User: The target is an RNA polymerase alpha subunit C-terminal domain-containing protein from Candidatus Yonathbacteria, possibly a single domain of it: MIARLLQKQPGTADVIKQGLNDGYQPSTRTMLNIGPNLCSHMRENGIKTVRDLALLRKEKLYEILSKRDNPPEDLAVIEKALTEVGLKMGMTRDEFNRYKKASQP

The starting binder is this nanobody: QVQLVESGGGLVQAGGSLRLSCGASGTIARFKSLGWYRQASGKQRELVASIDRRGSTFYADSVKGRFTISRDNAKNTVYLQMNSLKPEDTAVYYCKATLRRGGELYDYWGQGTQVTVSS

The predicted pose of the binder on its target:
Amino acid sequence: MIARLLQKQPGTADVIKQGLNDGYQPSTRTMLNIGPNLCSHMRENGIKTVRDLALLRKEKLYEILSKRDNPPEDLAVIEKALTEVGLKMGMTRDEFNRYKKASQP
Amino acid sequence: QVQLVESGGGLVQAGGSLRLSCGASGTIARFKSLGWYRQASGKQRELVASIDRRGSTFYADSVKGRFTISRDNAKNTVYLQMNSLKPEDTAVYYCKATLRRGGELYDYWGQGTQVTVSS
């Protein structure tokens, strides 16, 4: 019926959680709205996956951003992108595991 | 070659205050950023506070509200005012400067000053 055809597509958080539960590590490049230049800088510095970023302490991220022209603005973009998918900086492993499991019916 | 020299470290009781100073051989107004790092025994060095050319500041969550970074271009000095000190703040504190020259970034570090907070 028409209602089924208009069913909402999975959100980005759902895609991330599905990938994690399937044993993959979803990438910052494909999952987060942070732009290609900032994303490339993070990847060059070892931050490639959503998990890498979520478990990273904010001061460590700021050190990595400090080589760029406007680190406070970059930090705000990254924090917003994480919030949009239900994550934050500096999560413990237990907090991240709970996020991953929150997709259960 | 830029030289950075920290001073103002020492032994202080919990709840007390210290002001660290970092004097530079180069003009600090030209530095892209200036910052304070600390390293506790057996731990990785971590960023504490940073200030850029525009005066925008960053503070680690563990020190926000207690520490204040500032700069005095006339005295060519960057400061870290540390209030409400806790034993967890015990570390060697390092000044770091980043300079953009010829399209490249150069980092300079001080030798460090010990801060010890006793309970």

Where do they meet?

Advisor: Every structure and binding outcome here is computed from models of the complex, not measured. Numbering is sequential along each chain, with no antibody scheme.

The site covers a target helix bearing K58, E59, Y62, E63 and S66, the loop from K67 to D69, and helical residues beyond it. Binder F58, in CDR2, rests on target K58, E59, Y62 and L75, while binder K32, in CDR1, hydrogen-bonds to the backbone of target S66 and R68. CDR3 forms salt bridges with the target loop, and the framework adds packing and further charge pairs.

User: What does D52->E do in the nanobody?

Advisor: It is predicted to be beneficial, and this mutant becomes the current lead. Aspartate only grazes target P72, whereas glutamate hydrogen-bonds to target Y62 and lies against P71 and P72. The extra methylene probably supplies the reach.

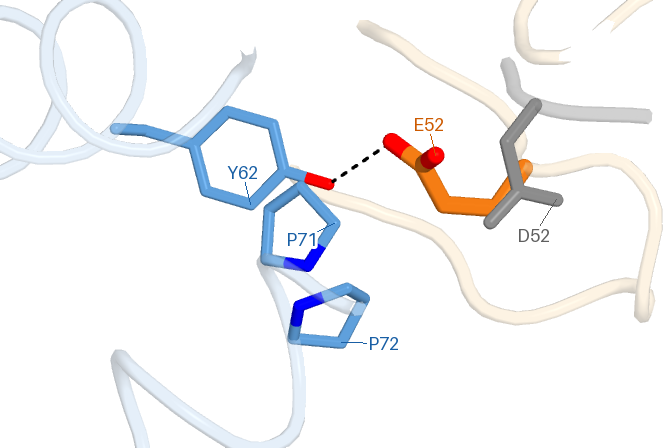
D52->E beside target Y62, P71 and P72, with the old side chain gray, the new one orange and target residues blue. Dashes in these pictures mark polar contacts in a single prediction; a bond that most other predictions lack is treated as absent in the text.

User: With E52 in place, what about F58->I?

Advisor: Predicted binding is far weaker, and the mutant has no reliable pose, so its contacts are unknown. A smaller, branched side chain probably cannot cover target K58, E59, Y62 and L75 as the flat ring does.

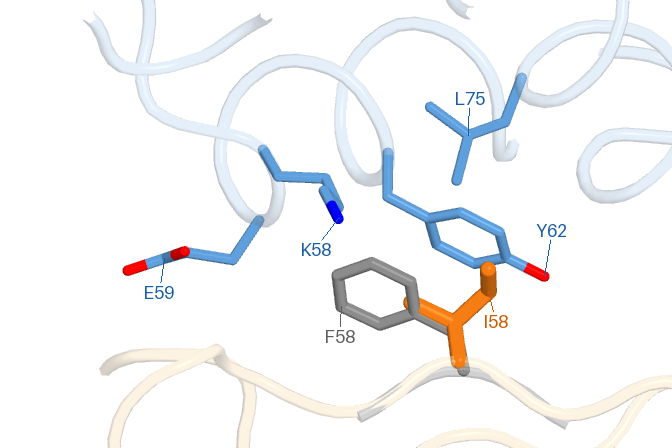
F58->I overlaid on the lead's pose, with target K58, E59, Y62 and L75.

User: And F58->R?

Advisor: It ranks far worse than the current lead, with no dependable placement. Arginine gives up the aromatic ring and would bring positive charge near target K58, either of which could hurt.

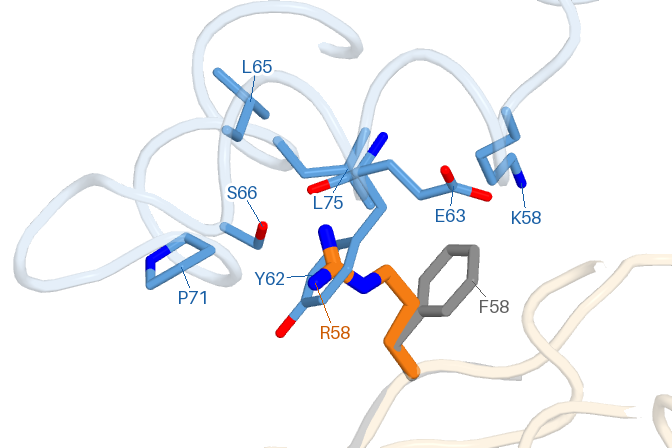
F58->R overlaid on the lead's pose, near target K58, Y62, E63 and L75.

User: How do S50->R and E52->R fare together?

Advisor: The pair is predicted to be strongly deleterious, leaving the binding mode uncertain. In the lead, binder S50 just brushes target Y62 and binder E52 hydrogen-bonds to it. Two long cations may crowd that tyrosine, though their effects cannot be separated.

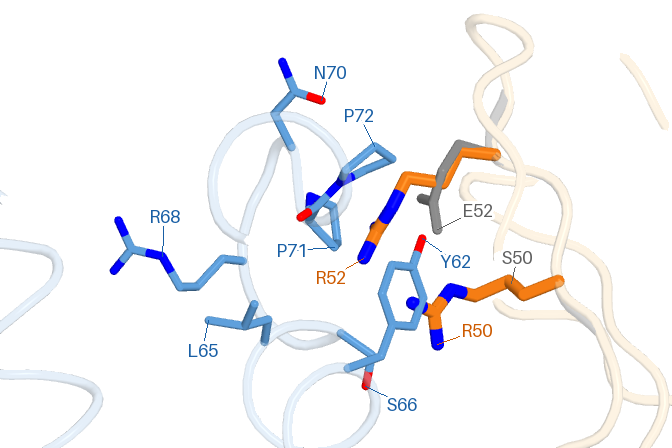
S50->R and E52->R on the lead's pose, near target Y62, S66, R68 and P71.

User: What about K32->W, E52->V and F58->I?

Advisor: This mutant is a much poorer predicted binder and cannot be placed with confidence. It removes the side chains that hydrogen-bond to target Y62 and the backbone of S66 and R68. Since F58->I is very costly alone, it says little about the other substitutions.

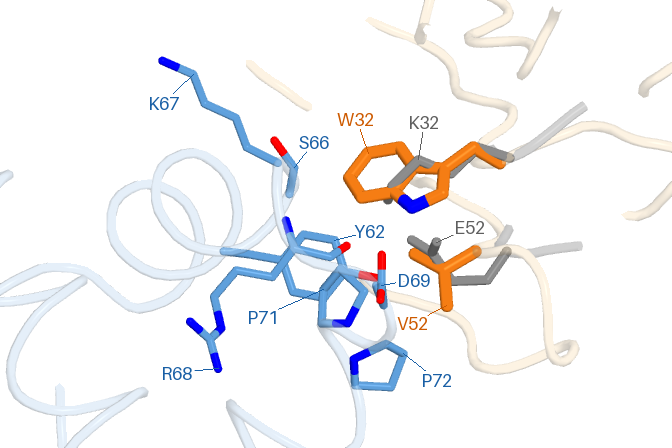
K32->W and E52->V on the lead's pose, near target Y62, S66, R68 and P72.

User: What happens with R54->P, F58->Q and R100->L?

Advisor: They are predicted to destabilize the complex greatly, and no clear pose emerges. Binder R54 only skims target N70 in the current lead, but proline could distort CDR2. Losing the ring at binder position 58 or the salt bridge from binder R100 to target D69 could also be responsible.

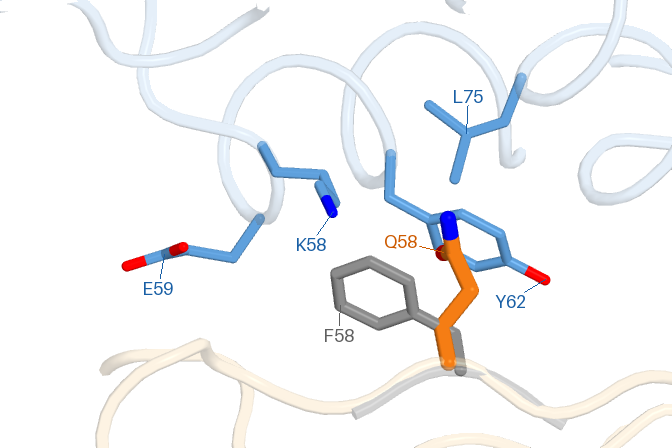
F58->Q on the lead's pose, with target K58, E59, Y62 and L75.

User: And K32->T, F58->Y and R100->L?

Advisor: The mutant ranks far worse, without a trustworthy pose. Tyrosine keeps a ring, but the other substitutions remove positive side chains that hold the target's S66 to D69 stretch. That loss is a plausible cause, though tyrosine may contribute.

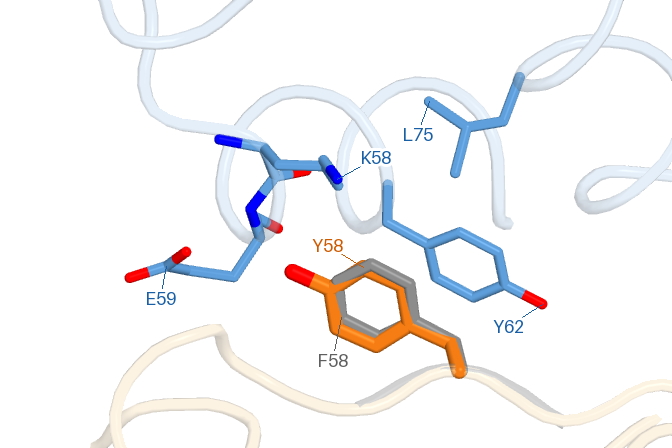
F58->Y on the lead's pose, with target K58, E59, Y62 and L75.

User: What about E52->R, F58->Y and L105->Y?

Advisor: Predicted binding is much weaker, and the new contacts are uncertain. The charge beside target Y62 is reversed, the binder's ring gains a hydroxyl, and the leucine against target K67 becomes aromatic. No single substitution can be blamed.

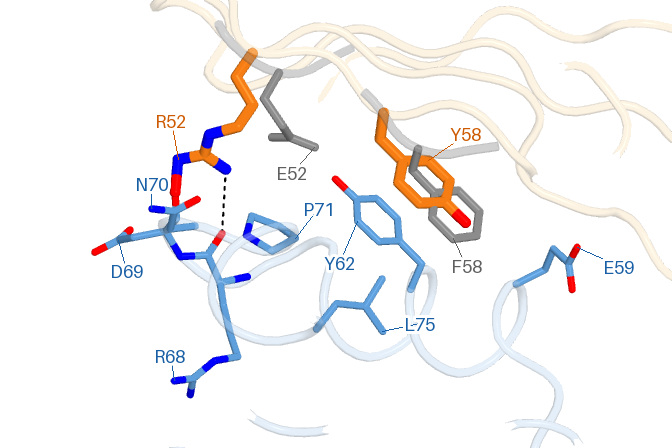
E52->R and F58->Y near target E59, Y62, P71 and L75.

User: How about E52->I, S56->T and F58->S?

Advisor: The combination is predicted to be highly deleterious and yields no settled pose. Isoleucine cannot make glutamate's hydrogen bond to target Y62, and serine offers little of phenylalanine's surface. Those losses may mask whatever threonine does beside target P72.

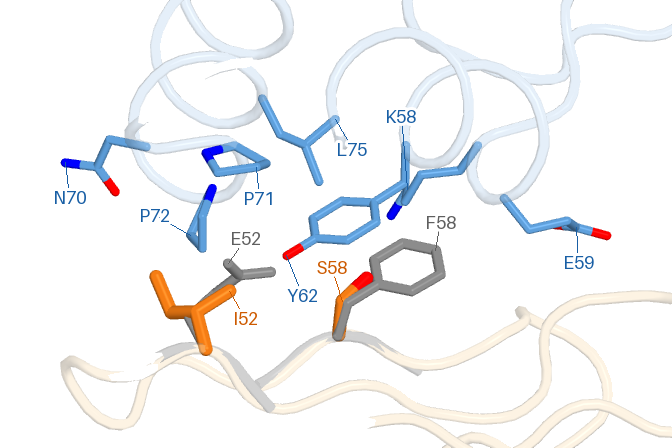
F58->S and E52->I on the lead's pose, near target Y62, P71, P72 and L75.

User: What does L105->R do alone?

Advisor: It makes a far poorer predicted binder, with no reliable placement. Binder L105, in CDR3, leans on target K67. Arginine would put a positive charge beside that lysine, so repulsion is a reasonable inference.

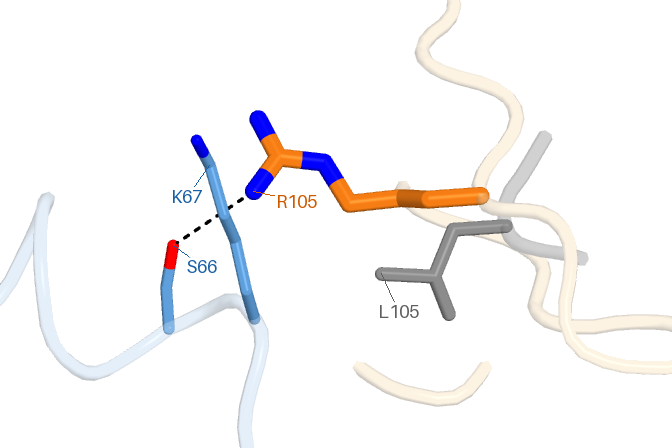
L105->R beside target S66 and K67.

User: And F58->Y with R100->Y?

Advisor: This ranks worse, though less severely than the other F58->Y mutants, and its pose is also uncertain. Tyrosine at binder position 100 cannot form the salt bridge to target D69, but that cost cannot be separated from the added hydroxyl at position 58.

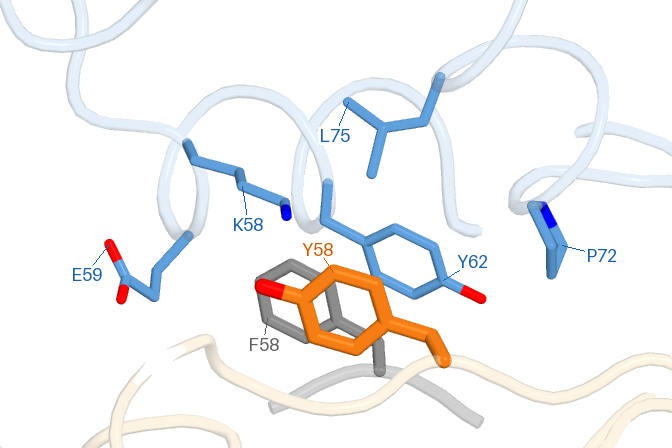
F58->Y among target K58, E59, Y62, P72 and L75.

User: What about R54->K, F58->W and R100->D?

Advisor: Predicted binding is far weaker, with no convincing pose. Aspartate may repel target D69, and tryptophan may be too bulky for phenylalanine's place, while binder R54 has little contact to lose. The current lead still carries only D52->E.

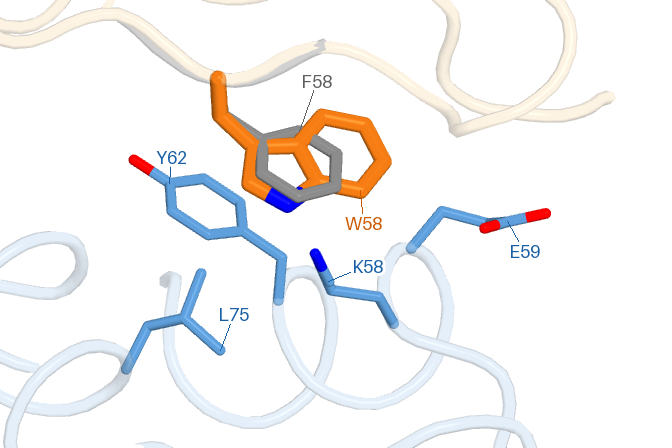
F58->W on the lead's pose, with target K58, E59, Y62 and L75.

User: How do R30->T and L105->W fare?

Advisor: Together they are predicted to stabilize the complex, and both enter the current lead. Binder position 30 makes no lasting target contact before or after. Binder W105 lies against target K67 as leucine does, and its broad ring may suit the lysine's long chain and charge better. Either substitution could supply the gain.

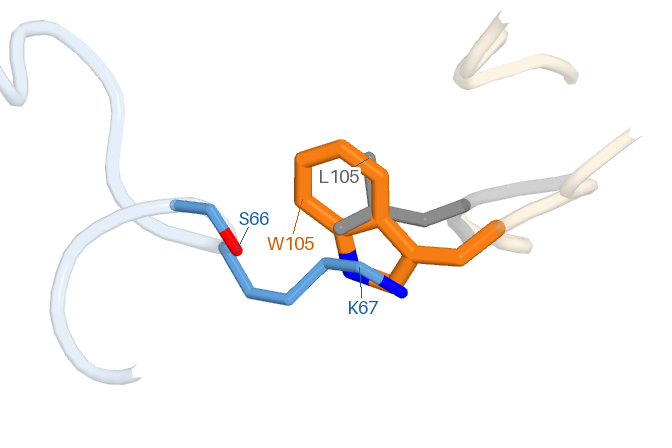
L105->W beside target S66 and K67.

User: From there, what about E52->F and R100->K?

Advisor: The pair is predicted to be deleterious. Binder F52 touches target P71 but loses the Y62 hydrogen bond and the P72 packing. Binder R100 only grazes target D69 in this lead, and lysine finds no steady partner. Elsewhere, binder W105 gains contact with target R68, but binder K32 loses its hydrogen bonds to the target backbone and binder E46 its salt bridge to target R57, suggesting a wider shift.

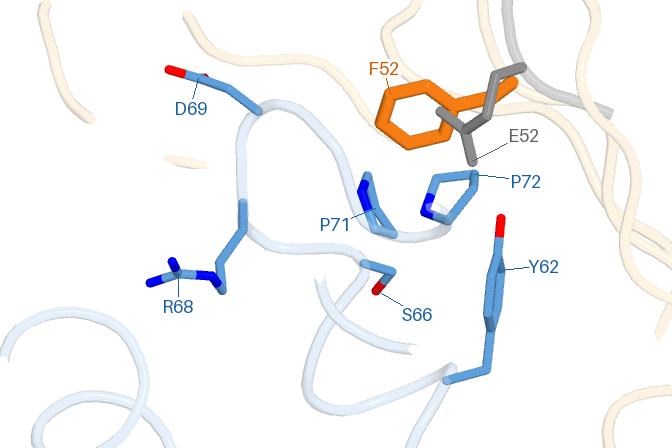
E52->F near target Y62, S66, P71 and P72.

User: What does F58->N do?

Advisor: It ranks far worse, and the nanobody has no well-defined position. A small polar amide probably cannot replace the ring's packing against target Y62, L75 and their neighbors.

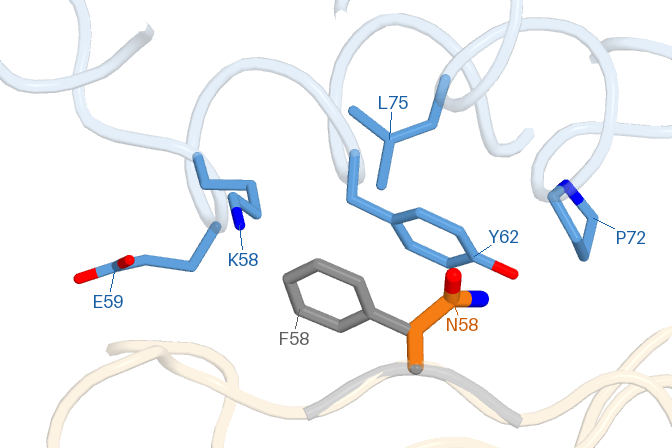
F58->N on the lead's pose, with target K58, E59, Y62 and L75.

User: And K32->Y?

Advisor: It is predicted to destabilize the complex severely, leaving no dependable pose. The flexible lysine donates hydrogen bonds to the backbone of target S66 and R68, an arrangement that a rigid, neutral phenol is unlikely to reproduce.

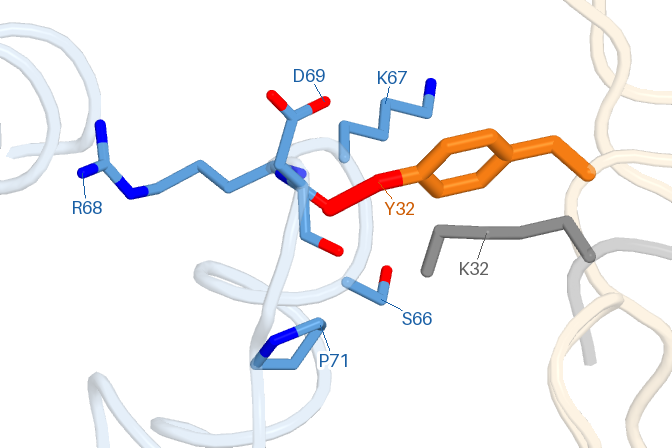
K32->Y near target S66, K67, R68 and D69.

User: What about R53->K?

Advisor: Predicted binding is stronger, so K53 joins the current lead. The charge is conserved and neither side chain consistently touches the target, so the contacts do not explain the gain.

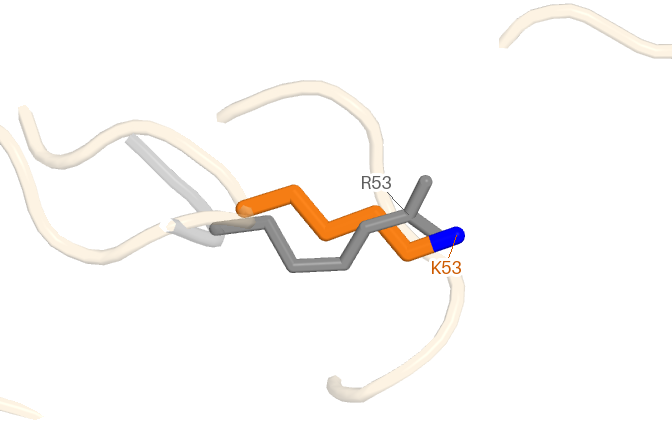
R53->K, with no target residue near enough to draw.

User: How does E52->T compare?

Advisor: It is a poorer predicted binder than the current lead. Threonine keeps contact with target P72 but loses P71 and the Y62 hydrogen bond, probably because it is too short. Binder L47 also loses its backbone hydrogen bond to target E63, although binder W105 picks up target R68.

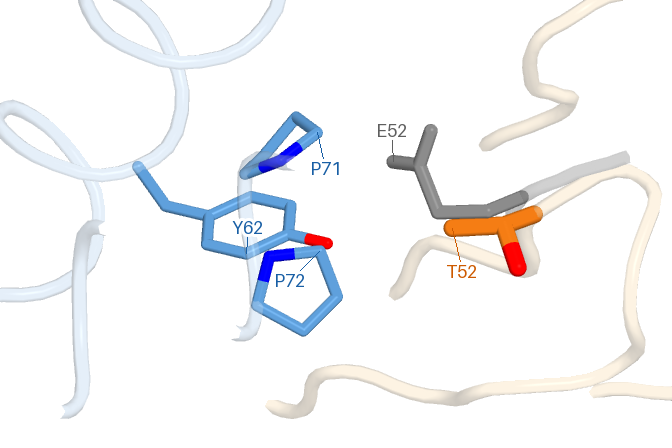
E52->T beside target Y62, P71 and P72.

User: And L34->V, S56->A and G102->R?

Advisor: This mutant ranks better and becomes the current lead. Binder A56 sits against target P72 just as serine does, so the hydroxyl appears dispensable. Binder positions 34 and 102 have no persistent target contact in either form, while binder W105 now also reaches target R68. The gain cannot be assigned to one substitution.

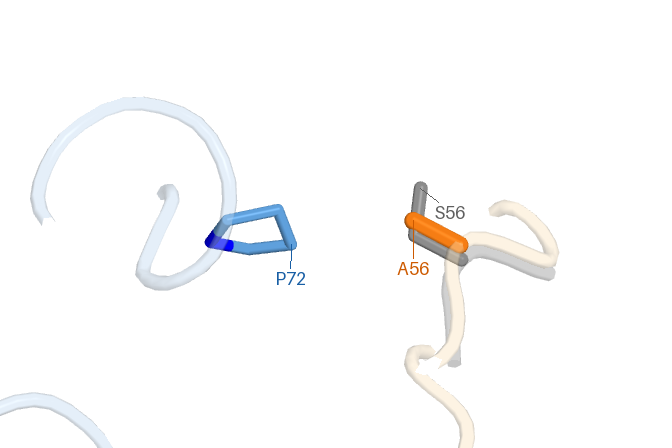
S56->A beside target P72.

User: Which design is best overall?

Advisor: The one carrying R30->T, L34->V, D52->E, R53->K, S56->A, G102->R and L105->W ranks far better than the start and has a confidently predicted interface. Its sequence is: QVQLVESGGGLVQAGGSLRLSCGASGTIATFKSVGWYRQASGKQRELVASIEKRGATFYADSVKGRFTISRDNAKNTVYLQMNSLKPEDTAVYYCKATLRRRGEWYDYWGQGTQVTVSS

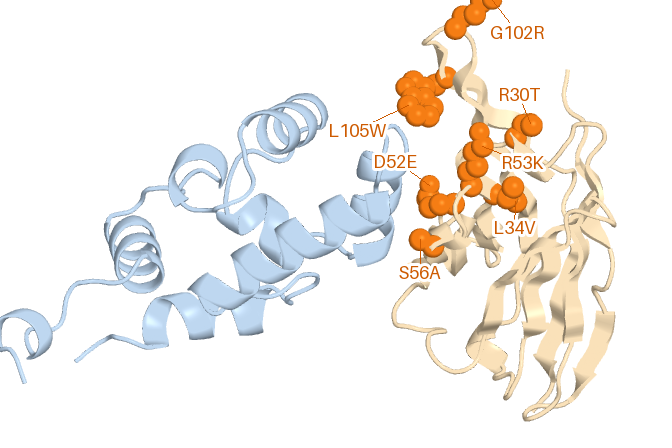
The whole final complex, with the target pale blue, the binder pale orange and the substituted side chains as orange spheres.

User: What does this target want from a binder?

Advisor: The predictions favor phenylalanine at binder position 58, covering target K58, E59, Y62 and L75, and glutamate at binder position 52, long enough to hydrogen-bond to target Y62 while resting on P71 and P72. A small side chain at binder position 56 suffices against target P72.

Along the target loop, they favor binder K32 as a hydrogen-bond donor to the backbone, and binder R100 and D107 as charge partners for target D69 and K67. Binder position 105 suits a large hydrophobic side chain against target K67 and R68. Support for R100 and W105 comes only from combined substitutions, and D107 is never varied. Also unvaried are the framework contacts: binder Y37, L47 and A60 pack along the target helix, and binder E46 and D61 pair with target R57 and K58.

The predictions argue against non-aromatic residues at binder position 58, shorter side chains at 52, tyrosine at 32 and arginine at 105. Other rings at 58 appear only in combinations, all of which rank worse, so phenylalanine remains the best-supported choice.